The starting design is a nanobody directed at a DUF5615 domain-containing protein from an unclassified Candidatus Rokubacteria bacterium. All structures and binding effects described here are computational predictions, with no experimental measurements behind them.

Target sequence: MPDDLVFAKAVAEERIVLTFDLDFGDLAALVRGQPARVTLFRLRNARRAHVVERLSAVLSASAAALERPVVVIVEDTRHRIRHLPIGGG

Starting nanobody: QVQLVESGGGSVQAGGSLRLSCAASGSDSEIHVMGWYRQAPGKQRELVAAIDTGGNANYADFVKGRFTISRDNAKNTVYLQMNSLKPEDTAVYYCKAYAFDFHGGIYVYSYWGQGTQVTVSS

Predicted starting complex, target first:
């Protein structure tokens, strides 16, 4: 789990937080009530070059979505976008 | 620290063309994605186009083949060729860059230019 202070600073500065190993419950707790921009990698190939390729594709293909609070789930060949907040209530 | 400077904006009649340029300077950061956004008065800023270092480009639906994004990796410069301009294209156009930092992980930083005005008259 990211350090809470590092995460709060990233949210305040509208930065994209990268994470690899959260399940949905952990992710929902992390982003609850915050206008976060999170990219969750679920990759079988986690080599640096592949991560860079997938991240670049997401940033270019989903640039508009990333201007709002969002979770992007990145797999080896596709990604999914969920706008925050997660779960209606 | 990355600085982005746009140029090439101006006024043009409908049907005309403009070419925007955006040069990144002030760092030898690894800039992996560059793009163009626009904001018309009273509207939210919206993506126009984005491109990675490999030349893979993505466009907003409203572009419909009228605009072409390209980049010169050696100069860290992105271009937007805008053809068949319409009055609806009138906006401030902003350059954006994503720079990657690999110290202790993979970190992404974003940078914006000051914007350049494009005005398309009927």

Residues are numbered sequentially along each chain, not by an antibody scheme, and target residues are always identified as such. The nanobody lies along a helical face of the target. H32 and V33 of CDR1, N58 of CDR2, and Y98, F100 and F102 of CDR3 together cover the stretch from target R48 to A61. Further along CDR3, I106 and V108 reach target L18 on a neighboring strand. Framework residue L47 rests against target A63 and A64, while R45 and the CDR3 residue K96 form salt bridges with target E67. Each mutant is built from, and compared with, the parent sequence, meaning the best design up to that point.

The first mutant is Y98G+Y109T. In the parent, Y98 touches target I16 and L59, and Y109 lies against target R15. In the prediction, this mutant looks like a step backward. No reliable binding mode emerges for it. Removing two aromatic rings probably costs buried surface, and glycine may loosen CDR3, but the two effects cannot be separated.

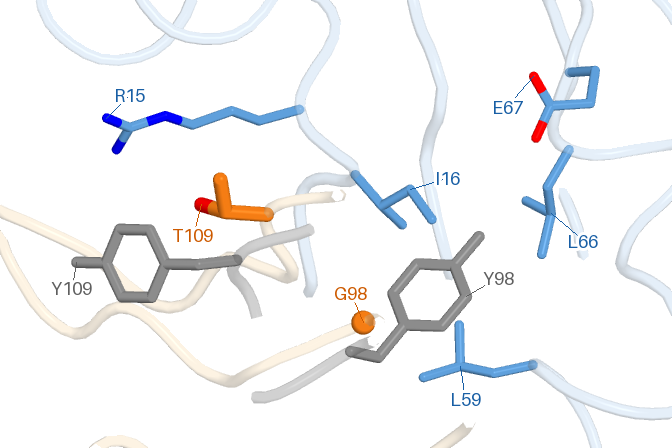
Y98G+Y109T near target R15, I16, L59, L66 and E67, with old side chains gray, new ones orange and target residues blue. Here and below, any dashes link polar atoms that lie close in one sampled model; only those that persist from model to model count as bonds in the text.

V33R replaces a small side chain that sits against target S56, L59 and S60. When it is introduced into the parent sequence, predicted binding declines. The mutant cannot be placed on the target with confidence. A long, charged arginine is probably hard to accommodate so close to the helix.

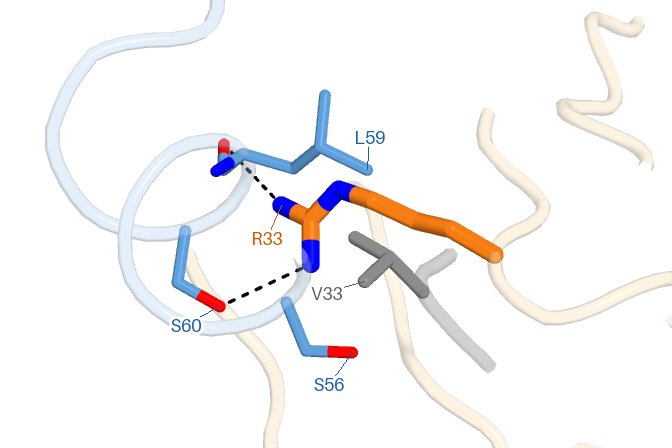
V33R beside target S56, L59 and S60.

I106L moves a branch point in a side chain that contacts target L18 and V51. This mutation greatly improves predicted binding. L106 touches target L18 and F20, and its backbone now hydrogen-bonds to the backbone of target L18. Its neighbor Y107 gains contacts with target A10, R15 and V17. Leucine's shape appears to let this part of CDR3 settle along the target strand. I106L is carried forward.

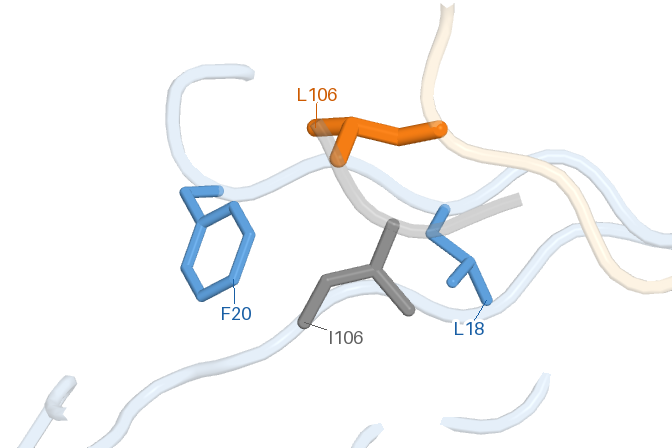
I106L with target L18 and F20, the parent superimposed on the mutant's pose.

In H32R+G54S, the histidine being replaced touches target V52, while the glycine has no lasting contact. The pair is predicted to make the nanobody bind better. R32 still touches target V52, and S54 finds no stable partner. V108 gains target L59, while A50 and N58 lose some contact with target S60. These shifts do not clearly explain the gain or assign it to either mutation. Both join the parent sequence.

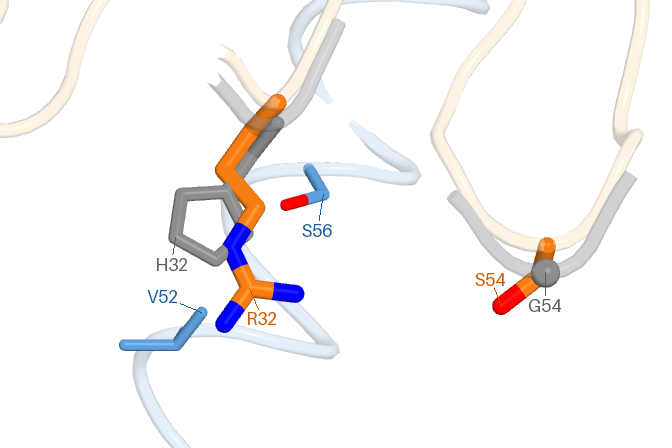
H32R+G54S near target V52 and S56.

L106I restores isoleucine where leucine holds target L18 and F20 and makes the backbone hydrogen bond. Computationally, this mutant looks like a large step backward. I106 returns to target L18 and V51, the backbone bond disappears, and Y107 leaves target A10 and R15. The preference for leucine thus holds in two backgrounds, and since the residues are isomers, it presumably reflects shape.

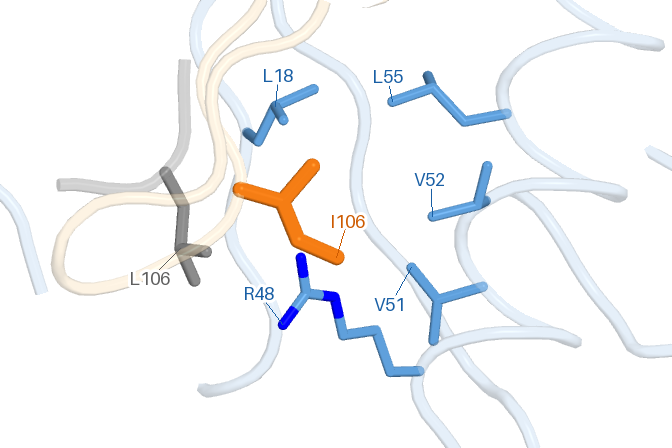
L106I with target L18, R48, V51, V52 and L55, the parent superimposed on the mutant's pose.

N58Q+F100V alters two contacts with the helical face. N58 hydrogen-bonds to the backbone of target S60 and A61, and F100 spans target V52, L55, S56 and L59. With both mutations in the parent sequence, modelled binding declines. Q58 touches target A61 without those bonds, and V100 reaches only target L55. Glutamine may be too long for the bonding geometry and valine too small for the patch, and either could account for the loss.

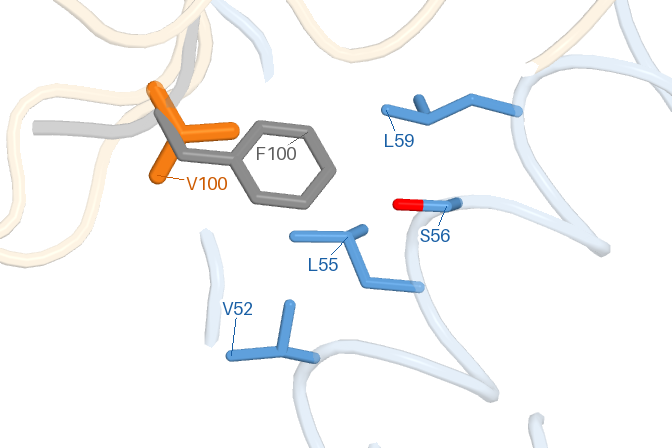
F100V against target V52, L55, S56 and L59.

D52E adds one methylene to a CDR2 residue that rests against target S56. This mutation severely impairs predicted binding. E52 spreads over target S56, A57 and S60, but N58 trades its bonds to the target backbone for a bond to target S60, and F100 loses target S56. The longer side chain seems to gain its contacts by disturbing its neighbors.

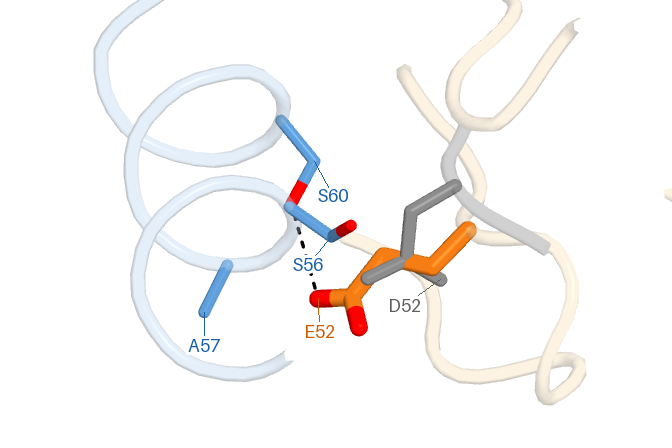
D52E beside target S56, A57 and S60.

F100Y adds a hydroxyl to the ring covering target V52, L55, S56 and L59. The nanobody is predicted to bind about as well as before, and the parent sequence stays unchanged. Y100 keeps most of the packing and hydrogen-bonds to target S56 and the backbone of target V52. Y107 and S110 also gain bonds, but the L106 side chain loses target L18 and F20, and Y37 loses a bond to target E67. Gains and losses apparently cancel.

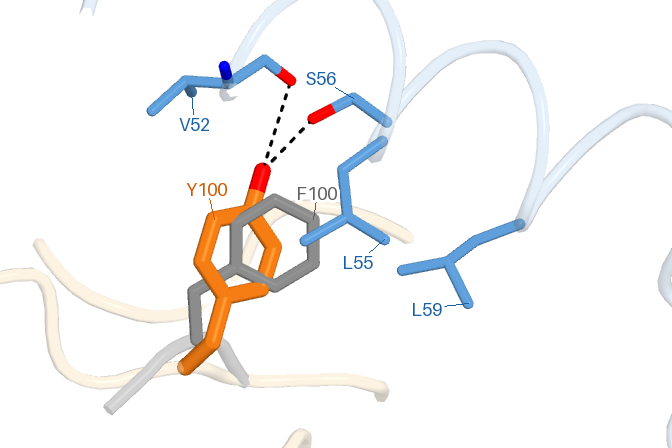
F100Y against target V52, L55, S56 and L59.

A50L+F100W enlarges both A50, which only grazes target S60 and A63, and F100, on its patch around target L55. In the model, this mutant looks like a major setback. It yields no dependable complex. Crowding against the helix is a plausible cause, although it could arise at either position.

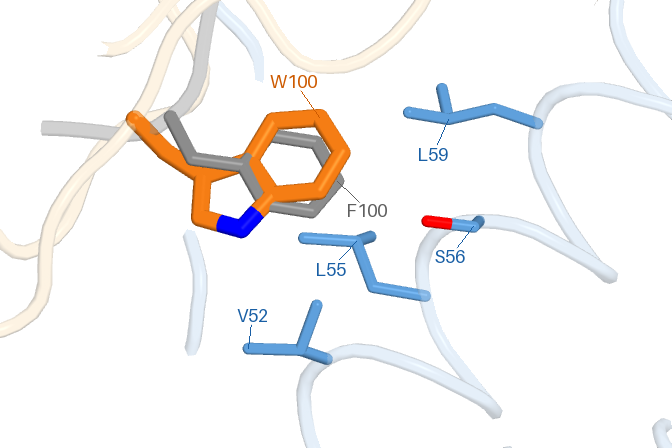
F100W with target V52, L55, S56 and L59.

Y98K+Y107F changes two CDR3 tyrosines, the first touching target I16 and L59 and the second target A10, R15 and V17. When the pair enters the parent sequence, predicted binding falls sharply. F107 keeps all of the tyrosine's partners and adds target V6, while K98 retains only target L59. A charge beside that hydrophobic residue is the likelier problem, though neither mutation is tested alone.

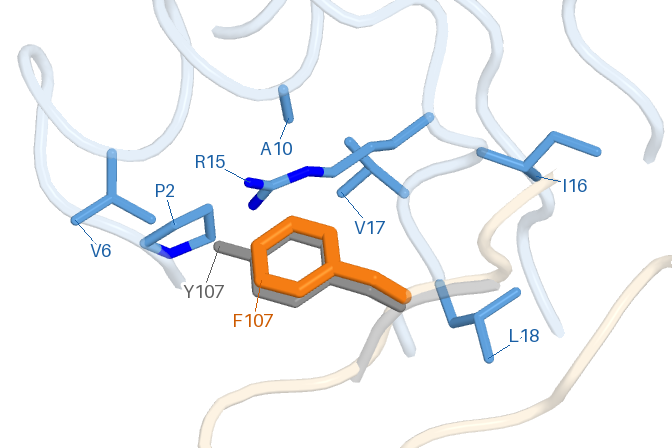
Y107F among target P2, V6, A10, R15, I16, V17 and L18.

V108A trims a residue that touches target I16, L18 and L59 and shares a backbone hydrogen bond with target I16. This mutation impairs computed binding. A108 keeps the bond and the contact with target I16 but reaches neither leucine. Alanine probably underfills the hydrophobic space between strand and helix.

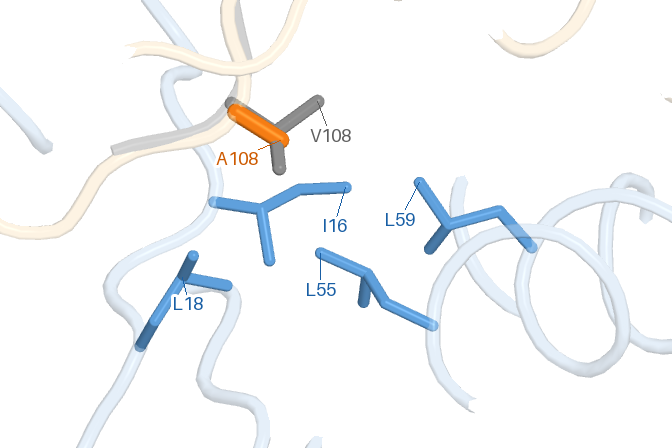
V108A with target I16, L18, L55 and L59.

V108I instead adds a carbon to the same valine, amid target I16, L18 and L59. It is predicted to make the nanobody bind much worse. I108 preserves the backbone bond and every contact and also reaches target L55, so the contacts alone do not explain the result. Taken with V108A, it suggests a space closely matched to valine.

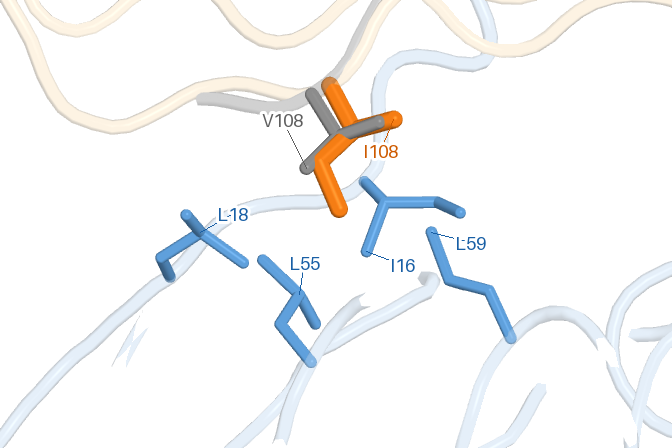
V108I with target I16, L18, L55 and L59.

L106E+Y109K places charges where L106 touches target L18 and F20 and Y109 touches target R15. By prediction, this mutant looks like a step backward. E106 keeps the backbone bond but loses target F20, and K109 brings a positive charge close to target R15. Y107 gains a bond to that arginine but leaves target A10 and V17. Poorer hydrophobic packing and charge repulsion may both contribute.

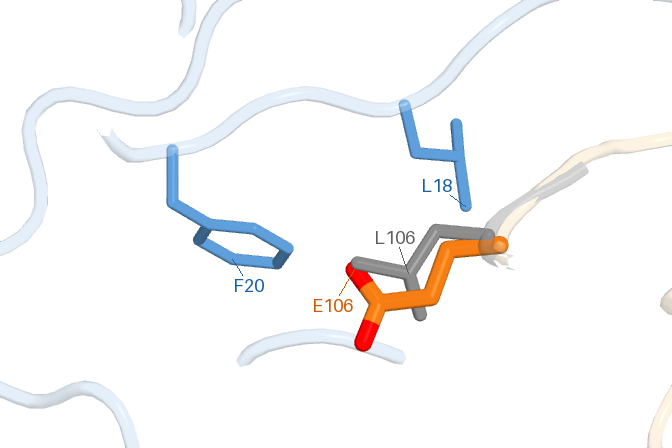
L106E beside target L18 and F20.

R32Q+V33E alters CDR1, where R32 touches target V52 and V33 touches target S56, L59 and S60. When these mutations are introduced, modelled binding drops steeply. Q32 shifts to target L55, S56 and L59, and E33 lies against target L59 and S60. New hydrogen bonds form to target S56, but F100 loses target V52 and S56. A carboxylate next to the target leucine may be costly, as may the disturbance of F100.

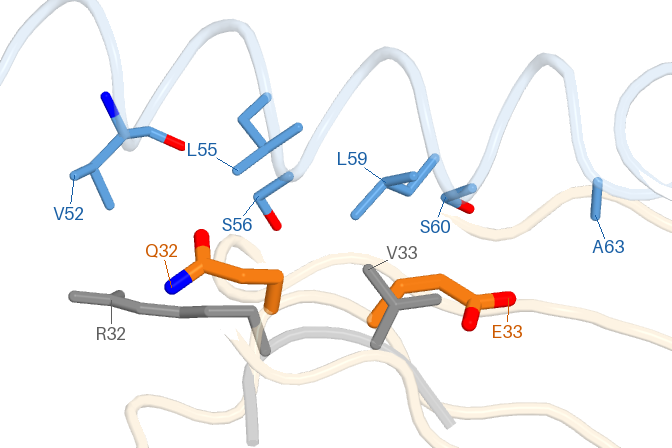
R32Q+V33E with target V52, L55, S56, L59, S60 and A63.

R32Q+Y107E again replaces the arginine on target V52, together with the tyrosine on target A10, R15 and V17. The combination impairs predicted binding. Q32 hydrogen-bonds to target S56, while E107 gives up the ring's partners and merely brushes target L18. L106 loses both its backbone bond and target F20. This suggests that the ring helps seat CDR3 on the strand, although R32Q may share the blame.

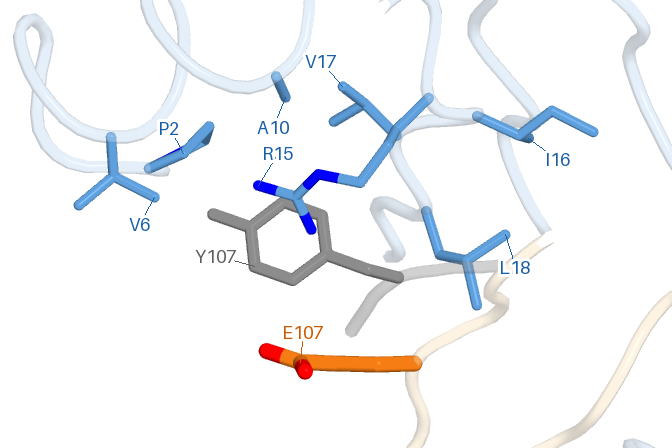
Y107E among target P2, V6, A10, R15, I16, V17 and L18.

N58W+Y109Q replaces the asparagine bonded to the backbone of target S60 and A61 and the tyrosine against target R15. The pair is predicted to make binding much weaker. The modelled complex is too uncertain for its contacts to be read. Tryptophan is unlikely to reproduce the bonds of a compact amide, and glutamine offers the target arginine no ring, so either may be responsible.

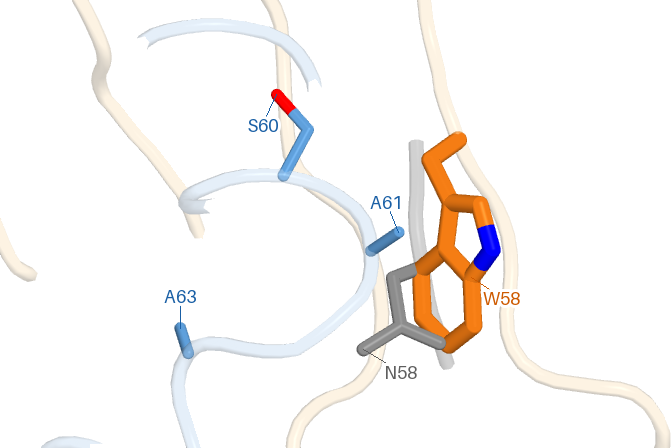
N58W near target S60, A61 and A63.

R32F+V33I makes CDR1 more hydrophobic where R32 meets target V52 and V33 meets target S56, L59 and S60. In the calculation, this mutant looks like a large step backward. No convincing placement on the target is found. The result agrees with limited room at position 33, as V33R suggests, but the phenylalanine could equally be at fault.

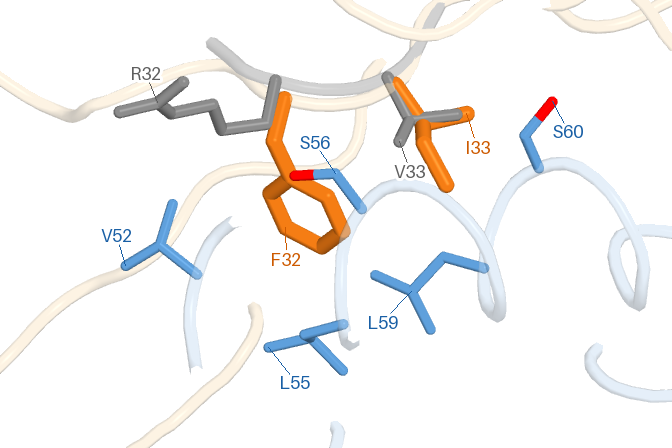
R32F+V33I near target V52, L55, S56, L59 and S60, the mutant superimposed on the parent's pose.

L106I+V108A changes both the leucine on target L18 and F20 and the valine on target I16, L18 and L59. With the pair in the parent sequence, predicted binding declines severely. The mutant has no well-defined binding mode. Each mutation is unfavorable alone, and together they probably leave CDR3 too little hold on the strand.

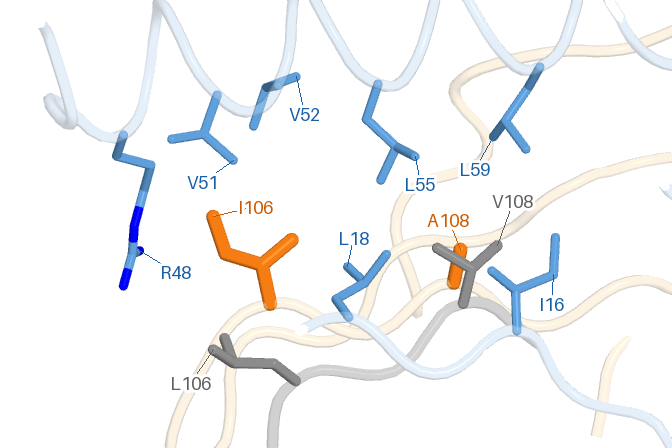
L106I+V108A with target I16, L18, R48, V51, V52, L55 and L59.

A57T+Y98L replaces an alanine that makes only glancing contact with target S60 and the tyrosine touching target I16 and L59. The pair improves predicted binding. T57 has no persistent partner, L98 touches only target L59, and Y37 loses its hydrogen bond to target E67, so the contacts do not explain the gain. Lysine at position 98 touches the same target leucine, which hints that an uncharged, hydrophobic side chain suits the site, but neither mutation is isolated here. Both are carried forward.

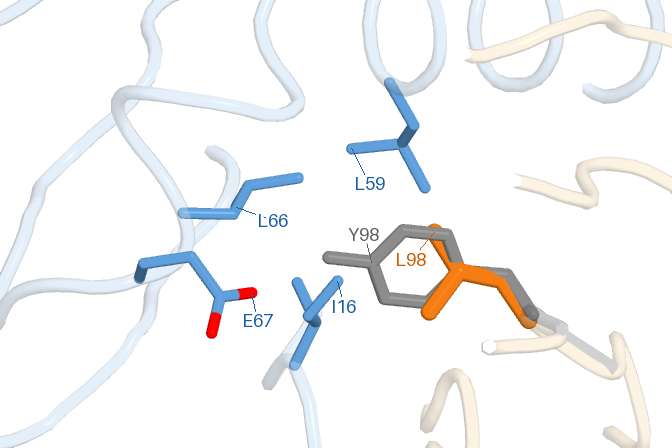
Y98L with target I16, L59, L66 and E67.

The best design overall therefore carries H32R+G54S+A57T+Y98L+I106L. It has a confidently modelled interface and is predicted to bind far better than the starting nanobody.

Final sequence: QVQLVESGGGSVQAGGSLRLSCAASGSDSEIRVMGWYRQAPGKQRELVAAIDTSGNTNYADFVKGRFTISRDNAKNTVYLQMNSLKPEDTAVYYCKALAFDFHGGLYVYSYWGQGTQVTVSS

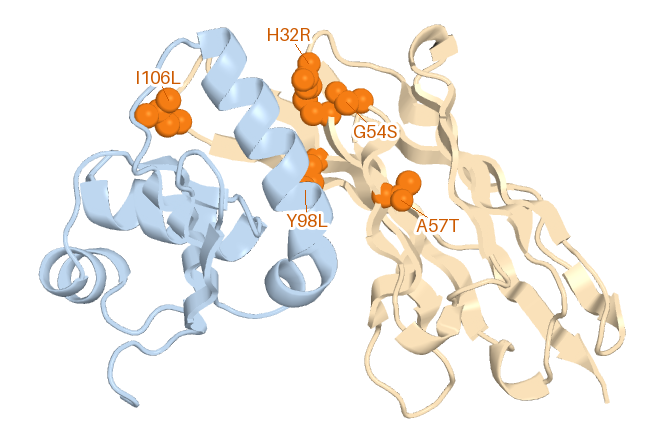
The whole final complex, with the target pale blue, the nanobody pale orange and side chains that differ from the start as orange spheres.

For this target, the predictions favor a CDR3 that runs along the strand, with backbone hydrogen bonds from binder position 106 to target L18 and from 108 to target I16. The clearest preferences, supported by single mutations, are leucine over isoleucine at 106 and valine over alanine or isoleucine at 108. Paired mutations suggest keeping aromatic rings at 107, against target A10, R15 and V17, and at 109, against target R15.

On the helical face, the predictions favor phenylalanine or tyrosine at binder position 100, covering target V52, L55 and L59, and compact residues nearby: valine at 33, aspartate at 52 and, less certainly, asparagine at 58 to bond with the target backbone. Leucine at 98 and arginine at 32 belong to improved designs, though only as members of pairs. K96, Y37 and W112 hold target E67 throughout the best design's framework-side contact, but their importance is untested.

The predictions disfavor extra bulk at binder positions 33, 52 and 108 and, more tentatively, charges beside the target's hydrophobic residues or a positive charge near target R15. They reward side chains that fit without displacing their neighbors, and additional contacts alone are no guarantee of better predicted binding.